The target is a DM2 domain-containing protein, or possibly one domain of it.

Target sequence: MHAPVQPSPELGAVVGNDRLPRSEVISKVWAYIKSNDLQNPENKREILADENLKKVFGKDKVTMFEMNKYISAHVKA

Starting antibody Fv, with heavy (H:) and light (L:) chains each numbered sequentially: VH: QVQLVESGGGLVQPGRSLRLSCAASGFPIIDAATHWVRQVPGKGLEWVSGISEGRGRTVYADFVKGRFTIARDNAKNSLFLQMNSLRAEDTALYYCAKEATTLNPGTFALDVWGQGTTVTVSS VL: AIQMTQSPSSLSASVGDRVTITCRTSQTVEDALNWYQQKPGKAPKLLIYDATNLLSGVPSRFSGSGYGTDFTLTISSLQPEDFATYFCQQSHSSPYAFGQGTKVEIK

Predicted structure:
């Protein structure tokens, strides 16, 4: 499970276009969320998508669990 | 040494205002989410408000909605609580507290607390 | 707002006793439940975060368990310094409410 994966063009706007281990893709998404203050202060388990993340999620608001599902759909082995 | 020190409490009449300060040392205030929590002496704890690290999204308890404002001044390394339209039920010991640094982004806990500053709202 | 109910409100115990305190929430908070200790005249002190995680420096006689709506703080062998009031707090959804507290007194 350590083989690098390729982000989609949409996810690449958040994590870059390099092939990366899945764990590093997830880490970079969290770094993006933190630096852009995208957690809901009323429920930190909700992500309030900005323009870039909306293209990955297809929605304005997702849970942390849903987010991991959408990230998985935006990477290829 | 990480430390928080509150000040600005006192005796005020109902309907008046106070501004509480919380001076942080040992860490930049912008790097940690911080909160105000109050307690009537000998009674329970009541969460009042929070502000996130970084750009600072704010959140408030319903009972203070529209009356209190949490703010941060990064240059002074301080957290503030502006309390307007004070009521007798706002009488309490007010603590500021810092969120623990954690690897779990979906929750928080308050690991560093100040000594508190007392607010008394009485005619 | 999520209602937080601690049981018991107070208890008397002897040094060496096993002490169990419960916190019940009116809706699920998942694992977002913290435990604090408070001694008279002092600020609260964090013991356990995310239901089960012992904060560094807290004695191993303290443990937490639970998920969802039912949570337990256990002190396996009560020590003289453990006589205090204990509070749960949920950190799932604003307002981030505390329980009413459980006072542990010397028998």
């Amino acid at each position: 499970m350590h083989a690098p994966v390729q982000p989609s063009p949409e996810l690449g706007a958040v994590v870059g276009n390099d092939r990366l281990p899945r764990s590093e893709v997830i880490s970079k998404v969290w770094a993006y969320i933190k630096s852009n203050d995208l957690q809901n202060p009323e429920n930190k388990r909700e992500i309030l998508a900005d323009e870039n993340l909306k293209k990955v999620f297809g929605k304005d608001k997702v849970t942390m669990f849903e987010m991991n599902k959408y990230i998985s759909a935006h990477v290829k082995a | 040494q990480v430390q928080l020190v509150e000040s600005g409490g006192g005796l005020v009449q109902p309907g008046r205002s106070l501004r509480l300060s919380c001076a942080a040392s040992g860490f930049p205030i912008i790097d940690a989410a911080t909160h105000w929590v109050r307690q009537v002496p000998g009674k329970g704890l009541e969460w009042v408000s929070g502000i996130s690290e970084g750009r600072g999204r704010t959140v408030y308890a319903d009972f203070v909605k529209g009356r209190f404002t949490i703010a941060r001044d990064n240059a002074k390394n301080s957290l503030f609580l502006q309390m307007n339209s004070l009521r007798a039920e706002d009488t309490a010991l007010y603590y500021c507290a810092k969120e623990a640094t954690t690897l779990n982004p979906g929750t928080f806990a308050l690991d560093v607390w100040g000594q508190g500053t007392t607010v008394t709202v009485s005619s | 707002a999520i209602q937080m109910t601690q049981s018991p409100s107070s208890l008397s115990a002897s040094v060496g006793d096993r002490v169990t305190i419960t916190c019940r929430t009116s809706q699920t908070v998942e694992d977002a439940l913290n435990w604090y200790q408070q001694k008279p005249g002092k600020a609260p002190k964090l013991l356990i975060y995310d239901a089960t995680n012992l904060l560094s420096g807290v004695p191993s006689r303290f443990s937490g368990s639970g998920y969802g709506t039912d949570f337990t703080l256990t002190i396996s062998s009560l020590q003289p310094e453990d006589f205090a009031t204990y509070f749960c707090q949920q950190s799932h959804s604003s307002p981030y409410a505390f329980g009413q507290g459980t006072k542990v007194e010397i028998k």

All structures and binding effects here are computed predictions; none has been measured.

We begin with H:G54N in CDR-H2, and predicted affinity goes up. The glycine makes no steady contact, whereas asparagine hydrogen-bonds to the backbone of target Lys34. Nearby, H:Arg55 and H:Gly56 gain bonds to target Asn36 and Asp37, so the amide probably helps seat the loop against this helix end. The variant becomes the incumbent, the design on which new substitutions are made.

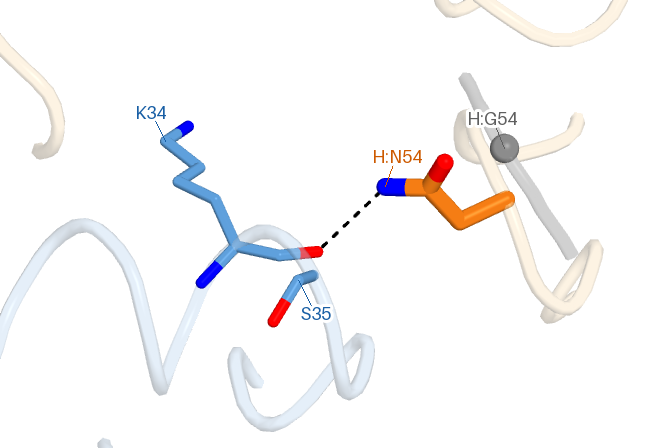
H:G54N beside target Lys34 and Ser35, with the old side chain gray, the new one orange and target residues blue. Only one of the repeated predictions is pictured each time, with dashes for its possible hydrogen bonds; only those that persist from model to model count as bonds in the text.

The next round pairs H:S52K with H:N54D, and the model estimates that binding is greatly diminished. H:Ser52 and H:Asn54 hydrogen-bond to target Asp37 and the Lys34 backbone, but the variant cannot be placed reliably, so there are no new contacts to interpret. Aspartate's inability to donate a side-chain hydrogen bond may contribute. The incumbent stays.

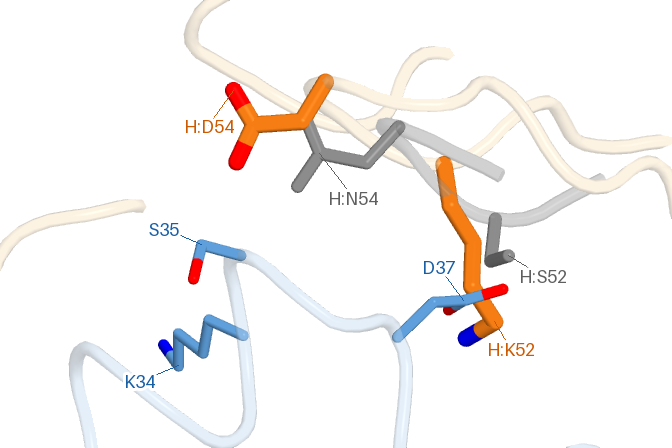
H:S52K and H:N54D with target Lys34, Ser35 and Asp37.

With H:F108Y in CDR-H3, affinity is estimated to be far lower than the incumbent's. Phenylalanine only grazes target Lys44; tyrosine packs against it and hydrogen-bonds to its backbone and to Gln39. However, H:Ser52, H:Arg55 and H:Gly56 lose bonds to target Asn36 and Asp37. Accommodating the hydroxyl may disturb CDR-H2, so always look beyond the substituted residue. We keep phenylalanine.

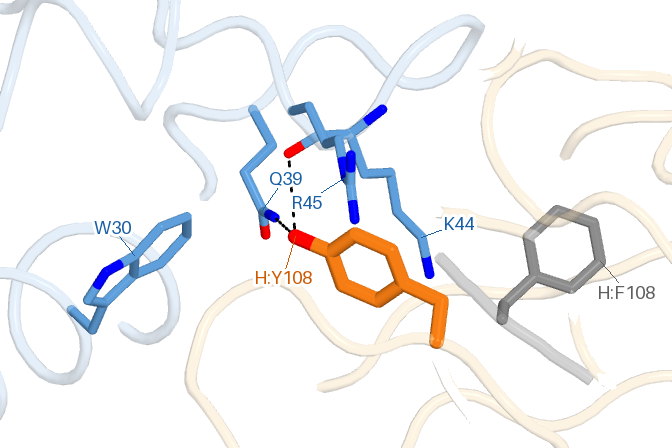
H:F108Y with target Trp30, Gln39, Lys44 and Arg45.

The variant combining H:E53S, H:G106H and L:H92Y behaves as an improved binder in the prediction. Position H:53 trades a salt bridge with target Lys34 for hydrogen bonds to Asp37, which the backbones of H:Asn54 and H:Arg55 also engage. H:His106 replaces glycine's backbone bond to target Arg45 with packing on Trp30 and Met64, plausibly covering a hydrophobic patch. In CDR-L3, L:Tyr92 packs on Arg45 as histidine did. Credit cannot be divided, and all three enter the incumbent.

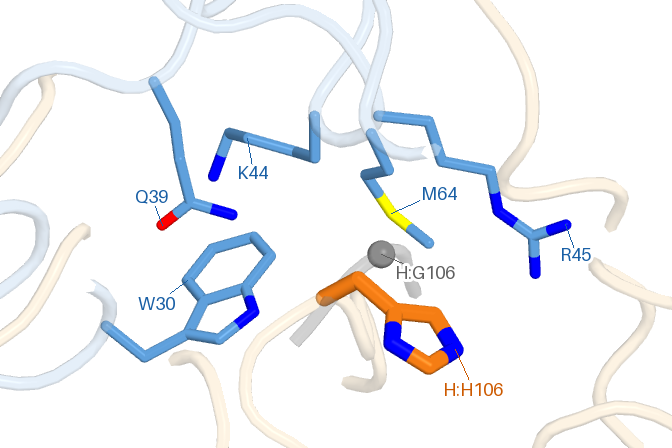
H:G106H with target Trp30, Gln39, Lys44, Arg45 and Met64.

With H:R55A and L:E30D in place, the antibody is expected to bind more loosely. Alanine keeps the contacts with target Asp37 but loses arginine's bond to the Asn36 backbone. In CDR-L1, aspartate loses glutamate's salt bridge to target Arg45, perhaps because it is a carbon shorter. The bridge from L:Asp50 to Arg45, present in the incumbent, also goes. Neither substitution is kept.

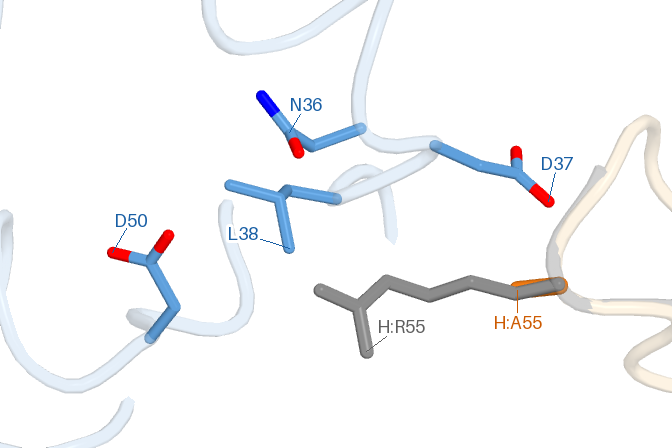
H:R55A with target Asn36, Asp37, Leu38 and Asp50.

The predicted effect of H:S53A, H:N54G and H:H106G together is a reduction in binding. Positions H:53 and H:54 give up their hydrogen bonds to target Ser35 and Asp37, and glycine at H:106 loses the packing on Trp30 and Met64. A new salt bridge from H:Arg57 to Asp37 apparently cannot compensate for stripping back these side chains. The incumbent stands.

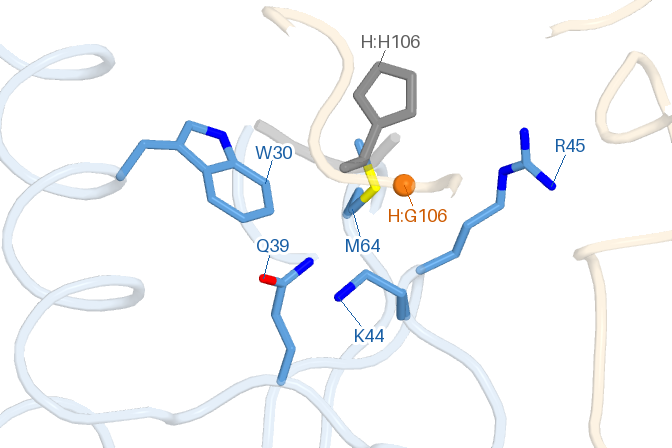
H:H106G with target Trp30, Gln39, Lys44, Arg45 and Met64.

For H:P105D with L:Y96P, predicted affinity goes down sharply. Aspartate retains proline's contacts with target Trp30 and Lys34 and adds a bond to Ser27. Proline at L:96, though, loses tyrosine's hydrogen bonds to the target backbone from Pro41 to Asn43, and the binding orientation shifts. Losing that anchor is a plausible cause, although a charge beside Trp30 could also be costly. Both are dropped.

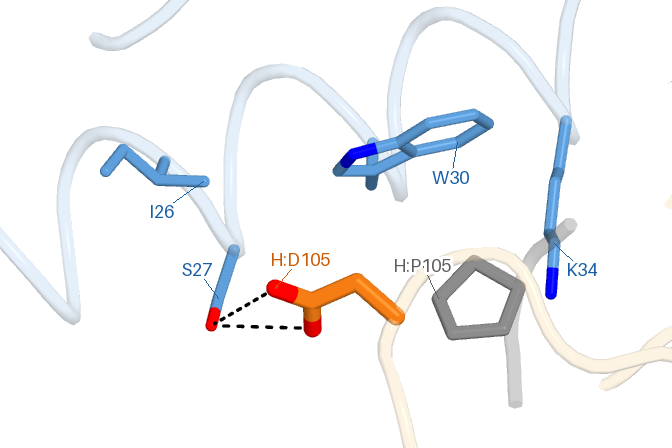
H:P105D with target Ile26, Ser27, Trp30 and Lys34.

The model estimates that L:E30S, L:Y92F and L:S94N together diminish binding. Serine forfeits the salt bridge to target Arg45. L:Phe92 still packs on Arg45 and adds contacts with Asn43 and Lys44, while L:Asn94 moves its backbone bond from Glu42 to Pro41 and also bonds to Lys44. The antibody repositions, and H:Ser53 and H:Asn54 release Asp37. The losses seem to outweigh the gains, and the incumbent remains.

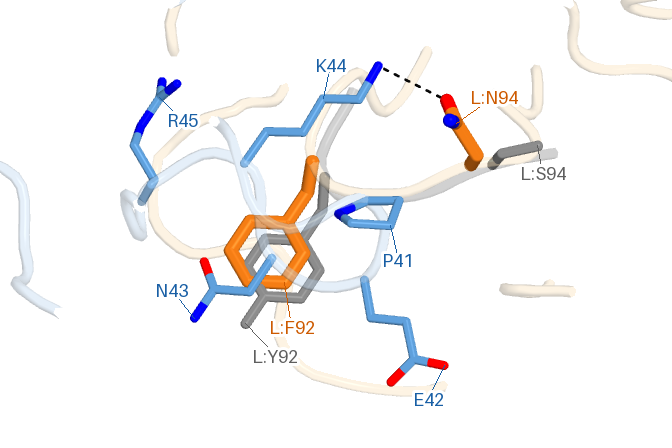
L:Y92F and L:S94N with target Pro41 through Arg45, the old binder overlaid on the new pose.

The H:R57T variant's affinity is estimated to be far below the incumbent's. Threonine packs on target Pro41, as arginine does, and adds hydrogen bonds to Asp37. Yet H:Ser53 loses its own bonds to Asp37, and H:Asn54 switches from the Ser35 backbone to Lys34. Removing a positive charge near Asp37 may matter as well as this rearrangement. Arginine stays.

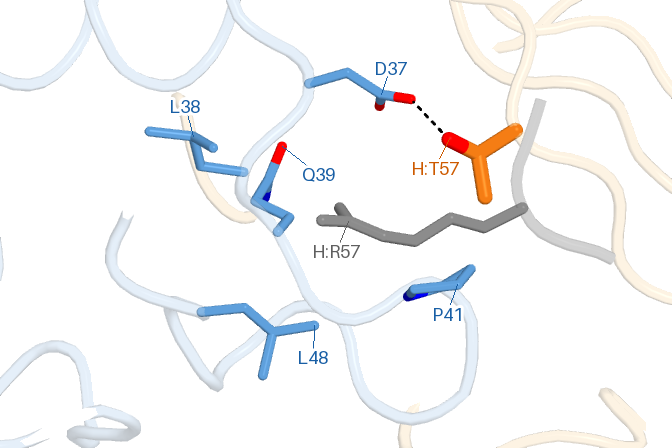
H:R57T with target Asp37, Leu38, Gln39, Pro41 and Leu48.

The variant carrying H:P105W, L:E30I and L:S93T is predicted to behave about like the incumbent. Tryptophan extends proline's packing on target Trp30 to Ser27 and Lys34, and threonine turns a glancing contact with Glu42 into a bond to its backbone. Isoleucine packs on target Arg45 but cannot form a salt bridge, and L:Asp50 loses its bridge too. Gains and losses may cancel; nothing is carried forward.

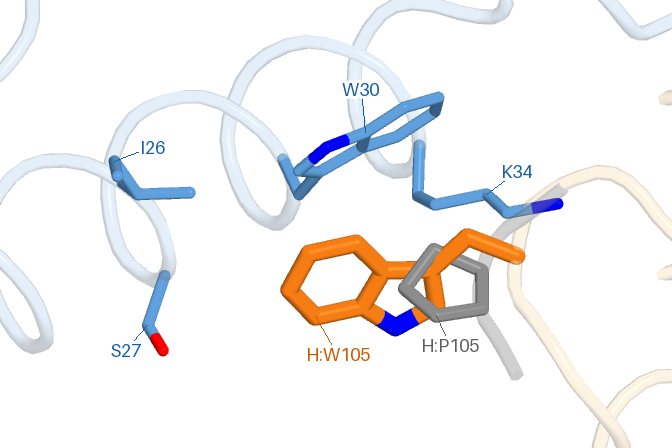
H:P105W with target Ile26, Ser27, Trp30 and Lys34.

With L:S94D alone, the antibody is expected to bind much as before. The residue's backbone bond moves from target Glu42 to Pro41, and its carboxylate forms a salt bridge with Lys44. The charges suit each other, but the pose changes and H:Ser53 and H:Asn54 let go of Asp37, possibly offsetting the benefit. The incumbent is unchanged.

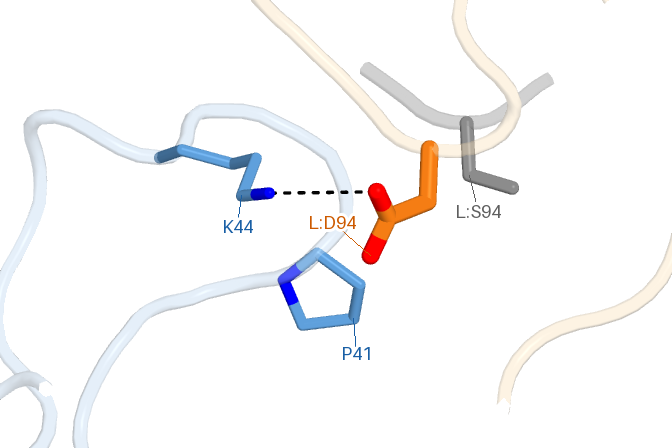
L:S94D with target Pro41 and Lys44, the old binder overlaid on the new pose.

The computed effect of H:S52I with L:S94N is a large reduction in binding. Isoleucine loses serine's hydrogen bond to target Asp37, and its neighbours H:Ser53 and H:Asn54 lose bonds too. L:Asn94 again swaps the Glu42 backbone for that of Pro41. A branched hydrocarbon may fit this polar spot poorly, but the pair does not isolate it. We keep both serines.

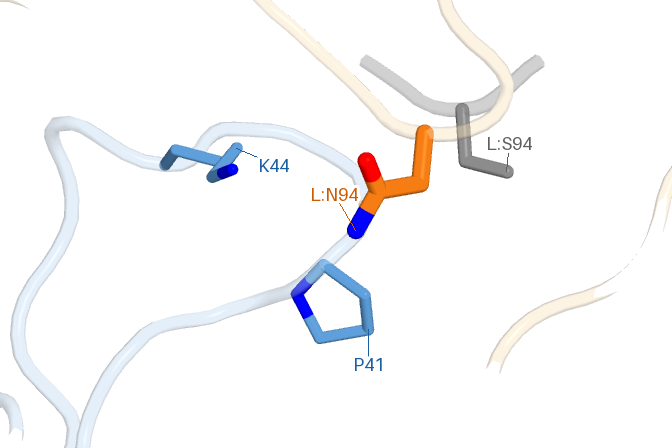
L:S94N with target Pro41 and Lys44, the old binder overlaid on the new pose.

Predicted affinity for H:N54Q with L:Y92K stays about the same. Glutamine packs on target Asp37 in place of asparagine's bonds to Ser35 and Asp37. Lysine only brushes target Glu42 through Arg45, where tyrosine packed on Arg45. The contacts do not explain why this costs so little. Neither substitution is adopted.

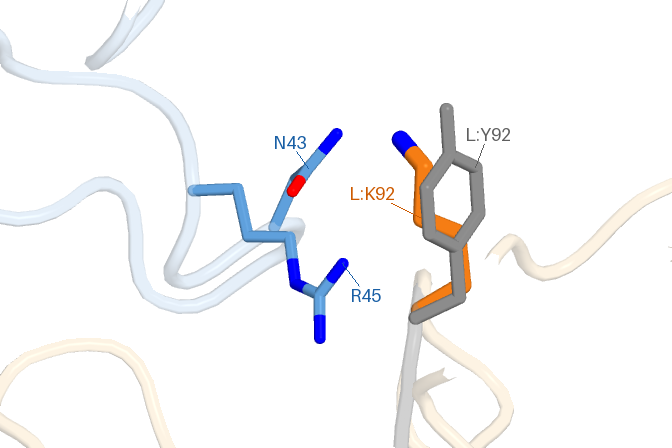
L:Y92K with target Asn43 and Arg45.

The model estimates that H:F108N leaves binding essentially unchanged. Asparagine exchanges packing on target Lys44 for a hydrogen bond to Gln39. The antibody shifts, with CDR-H2 trading bonds to Asp37 for bonds to Lys34 and Ser35. An aromatic ring thus appears dispensable here, though the incumbent retains it.

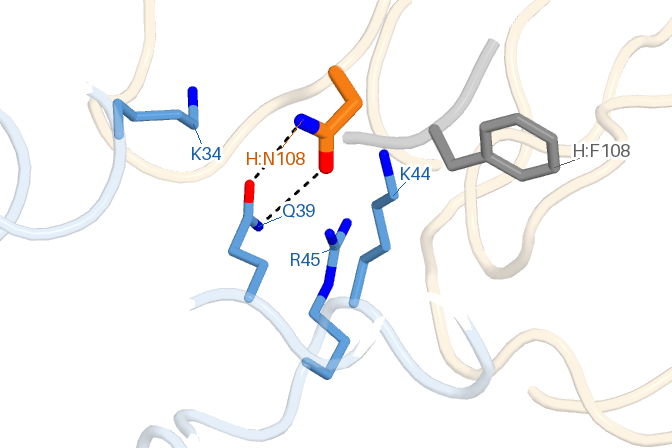
H:F108N with target Lys34, Gln39, Lys44 and Arg45.

When H:F108N and L:S94D are combined, affinity is estimated to be higher than the incumbent's. H:Asn108 bonds to target Gln39, L:Asp94 bonds to the Pro41 backbone and bridges to Lys44, and CDR-H2 again moves from Asp37 toward Lys34, Ser35 and Asn36. Each substitution was neutral alone, so the gain belongs to the pair. Perhaps both favor the same shifted pose, with removal of the ring freeing Lys44 for its acidic partner. This is the new incumbent.

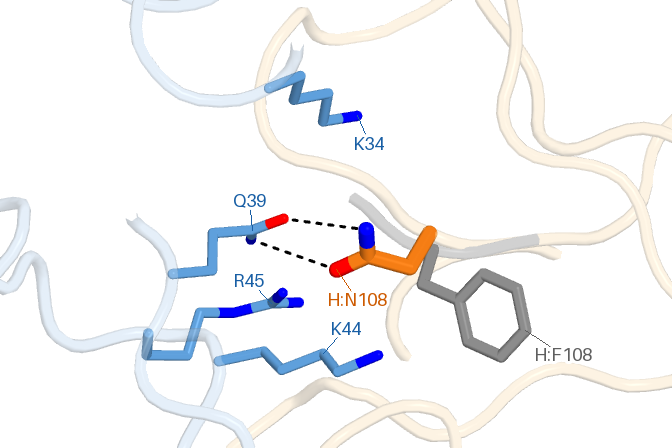
H:F108N with target Lys34, Gln39, Lys44 and Arg45, the old binder overlaid on the new pose.

The variant with H:S52L and L:D50P is modelled as a severely compromised binder. Leucine packs on target Asp37, which serine now hardly reaches, and H:Asn54 loses its bond to the Ser35 backbone. In CDR-L2, proline removes the salt bridge to target Arg45. Either a hydrocarbon against a carboxylate or the missing charge pair could be responsible. Both are discarded.

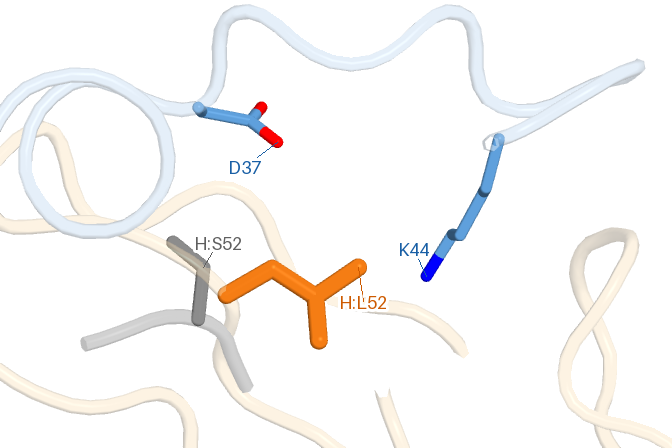
H:S52L with target Asp37 and Lys44.

With H:R55Q, L:Y92E and L:D94Y, the antibody is expected to bind far more loosely. Glutamine still packs on target Asn36 but loses arginine's hydrogen bond to it. L:Glu92 gives up tyrosine's bond to Asn43 and its packing on Arg45. L:Tyr94 packs on Pro41 but replaces the Lys44 salt bridge with a hydrogen bond. The damage may be cumulative, and the incumbent holds.

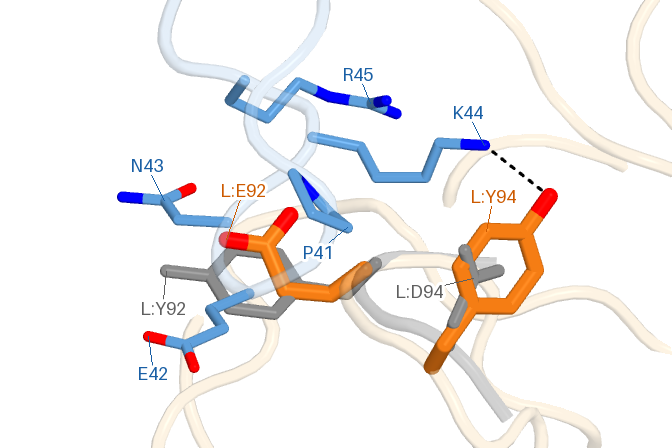
L:Y92E and L:D94Y with target Pro41 through Arg45.

The predicted effect of H:S52R with H:R55A is roughly neutral. Arginine at H:52 replaces a faint contact with target Asp37 and brings its charge near the similarly charged Lys44. H:Ala55 loses the bond to Asn36 but keeps the packing and gains a backbone bond to Ser35. The contacts do not explain the tolerance, but it cautions against concluding that H:52 must be small. The incumbent stays.

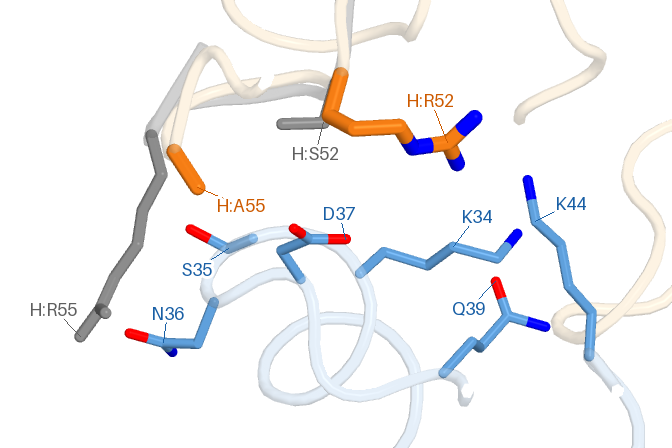
H:S52R and H:R55A with target Lys34 through Asp37, Gln39 and Lys44.

The best design overall carries H:E53S, H:G54N, H:G106H, H:F108N, L:H92Y and L:S94D. It is predicted to bind far better than the starting antibody, with a confidently modelled interface.

Final sequence: VH: QVQLVESGGGLVQPGRSLRLSCAASGFPIIDAATHWVRQVPGKGLEWVSGISSNRGRTVYADFVKGRFTIARDNAKNSLFLQMNSLRAEDTALYYCAKEATTLNPHTNALDVWGQGTTVTVSS VL: AIQMTQSPSSLSASVGDRVTITCRTSQTVEDALNWYQQKPGKAPKLLIYDATNLLSGVPSRFSGSGYGTDFTLTISSLQPEDFATYFCQQSYSDPYAFGQGTKVEIK

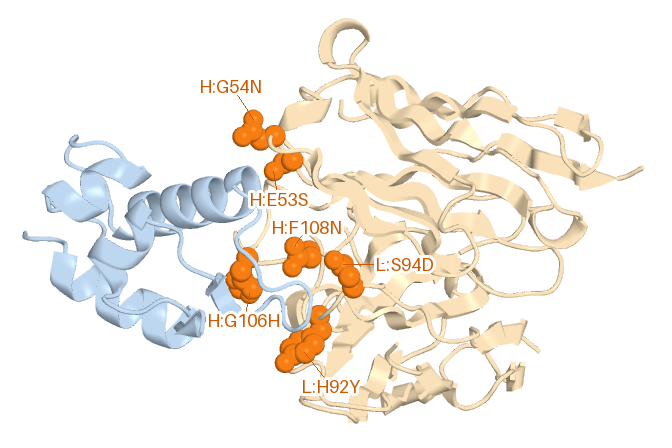
The whole final complex, with the target pale blue, the binder pale orange and side chains that differ from the start as orange spheres.

The predictions favor a binder that meets target Lys34 through Asp37 with polar groups: serine at H:53, an amide at H:54 and especially arginine at H:57, which finishes bridged to Asp37. H:Arg55 bonds to Asn36 but seems more replaceable. Target Trp30 and Met64 suit packing by rings, supplied by H:Pro105 and H:His106.

At target Lys44 and Arg45, they favor acidic partners. L:Asp31 and L:Asp50 bridge to Arg45, with L:Glu30 and L:Tyr92 packing against it. L:Asp94 bridges to Lys44, beside L:Tyr96, and helps when paired with the small amide of H:Asn108 at target Gln39.

The clearest things to avoid are tyrosine at H:108 and threonine at H:57, each strongly unfavorable alone despite new hydrogen bonds. Isoleucine, leucine or lysine at H:52 and proline at L:50 or L:96 are also suspect, though seen only in combinations. The predictions favor judging each new contact by what the rest of the interface gives up for it.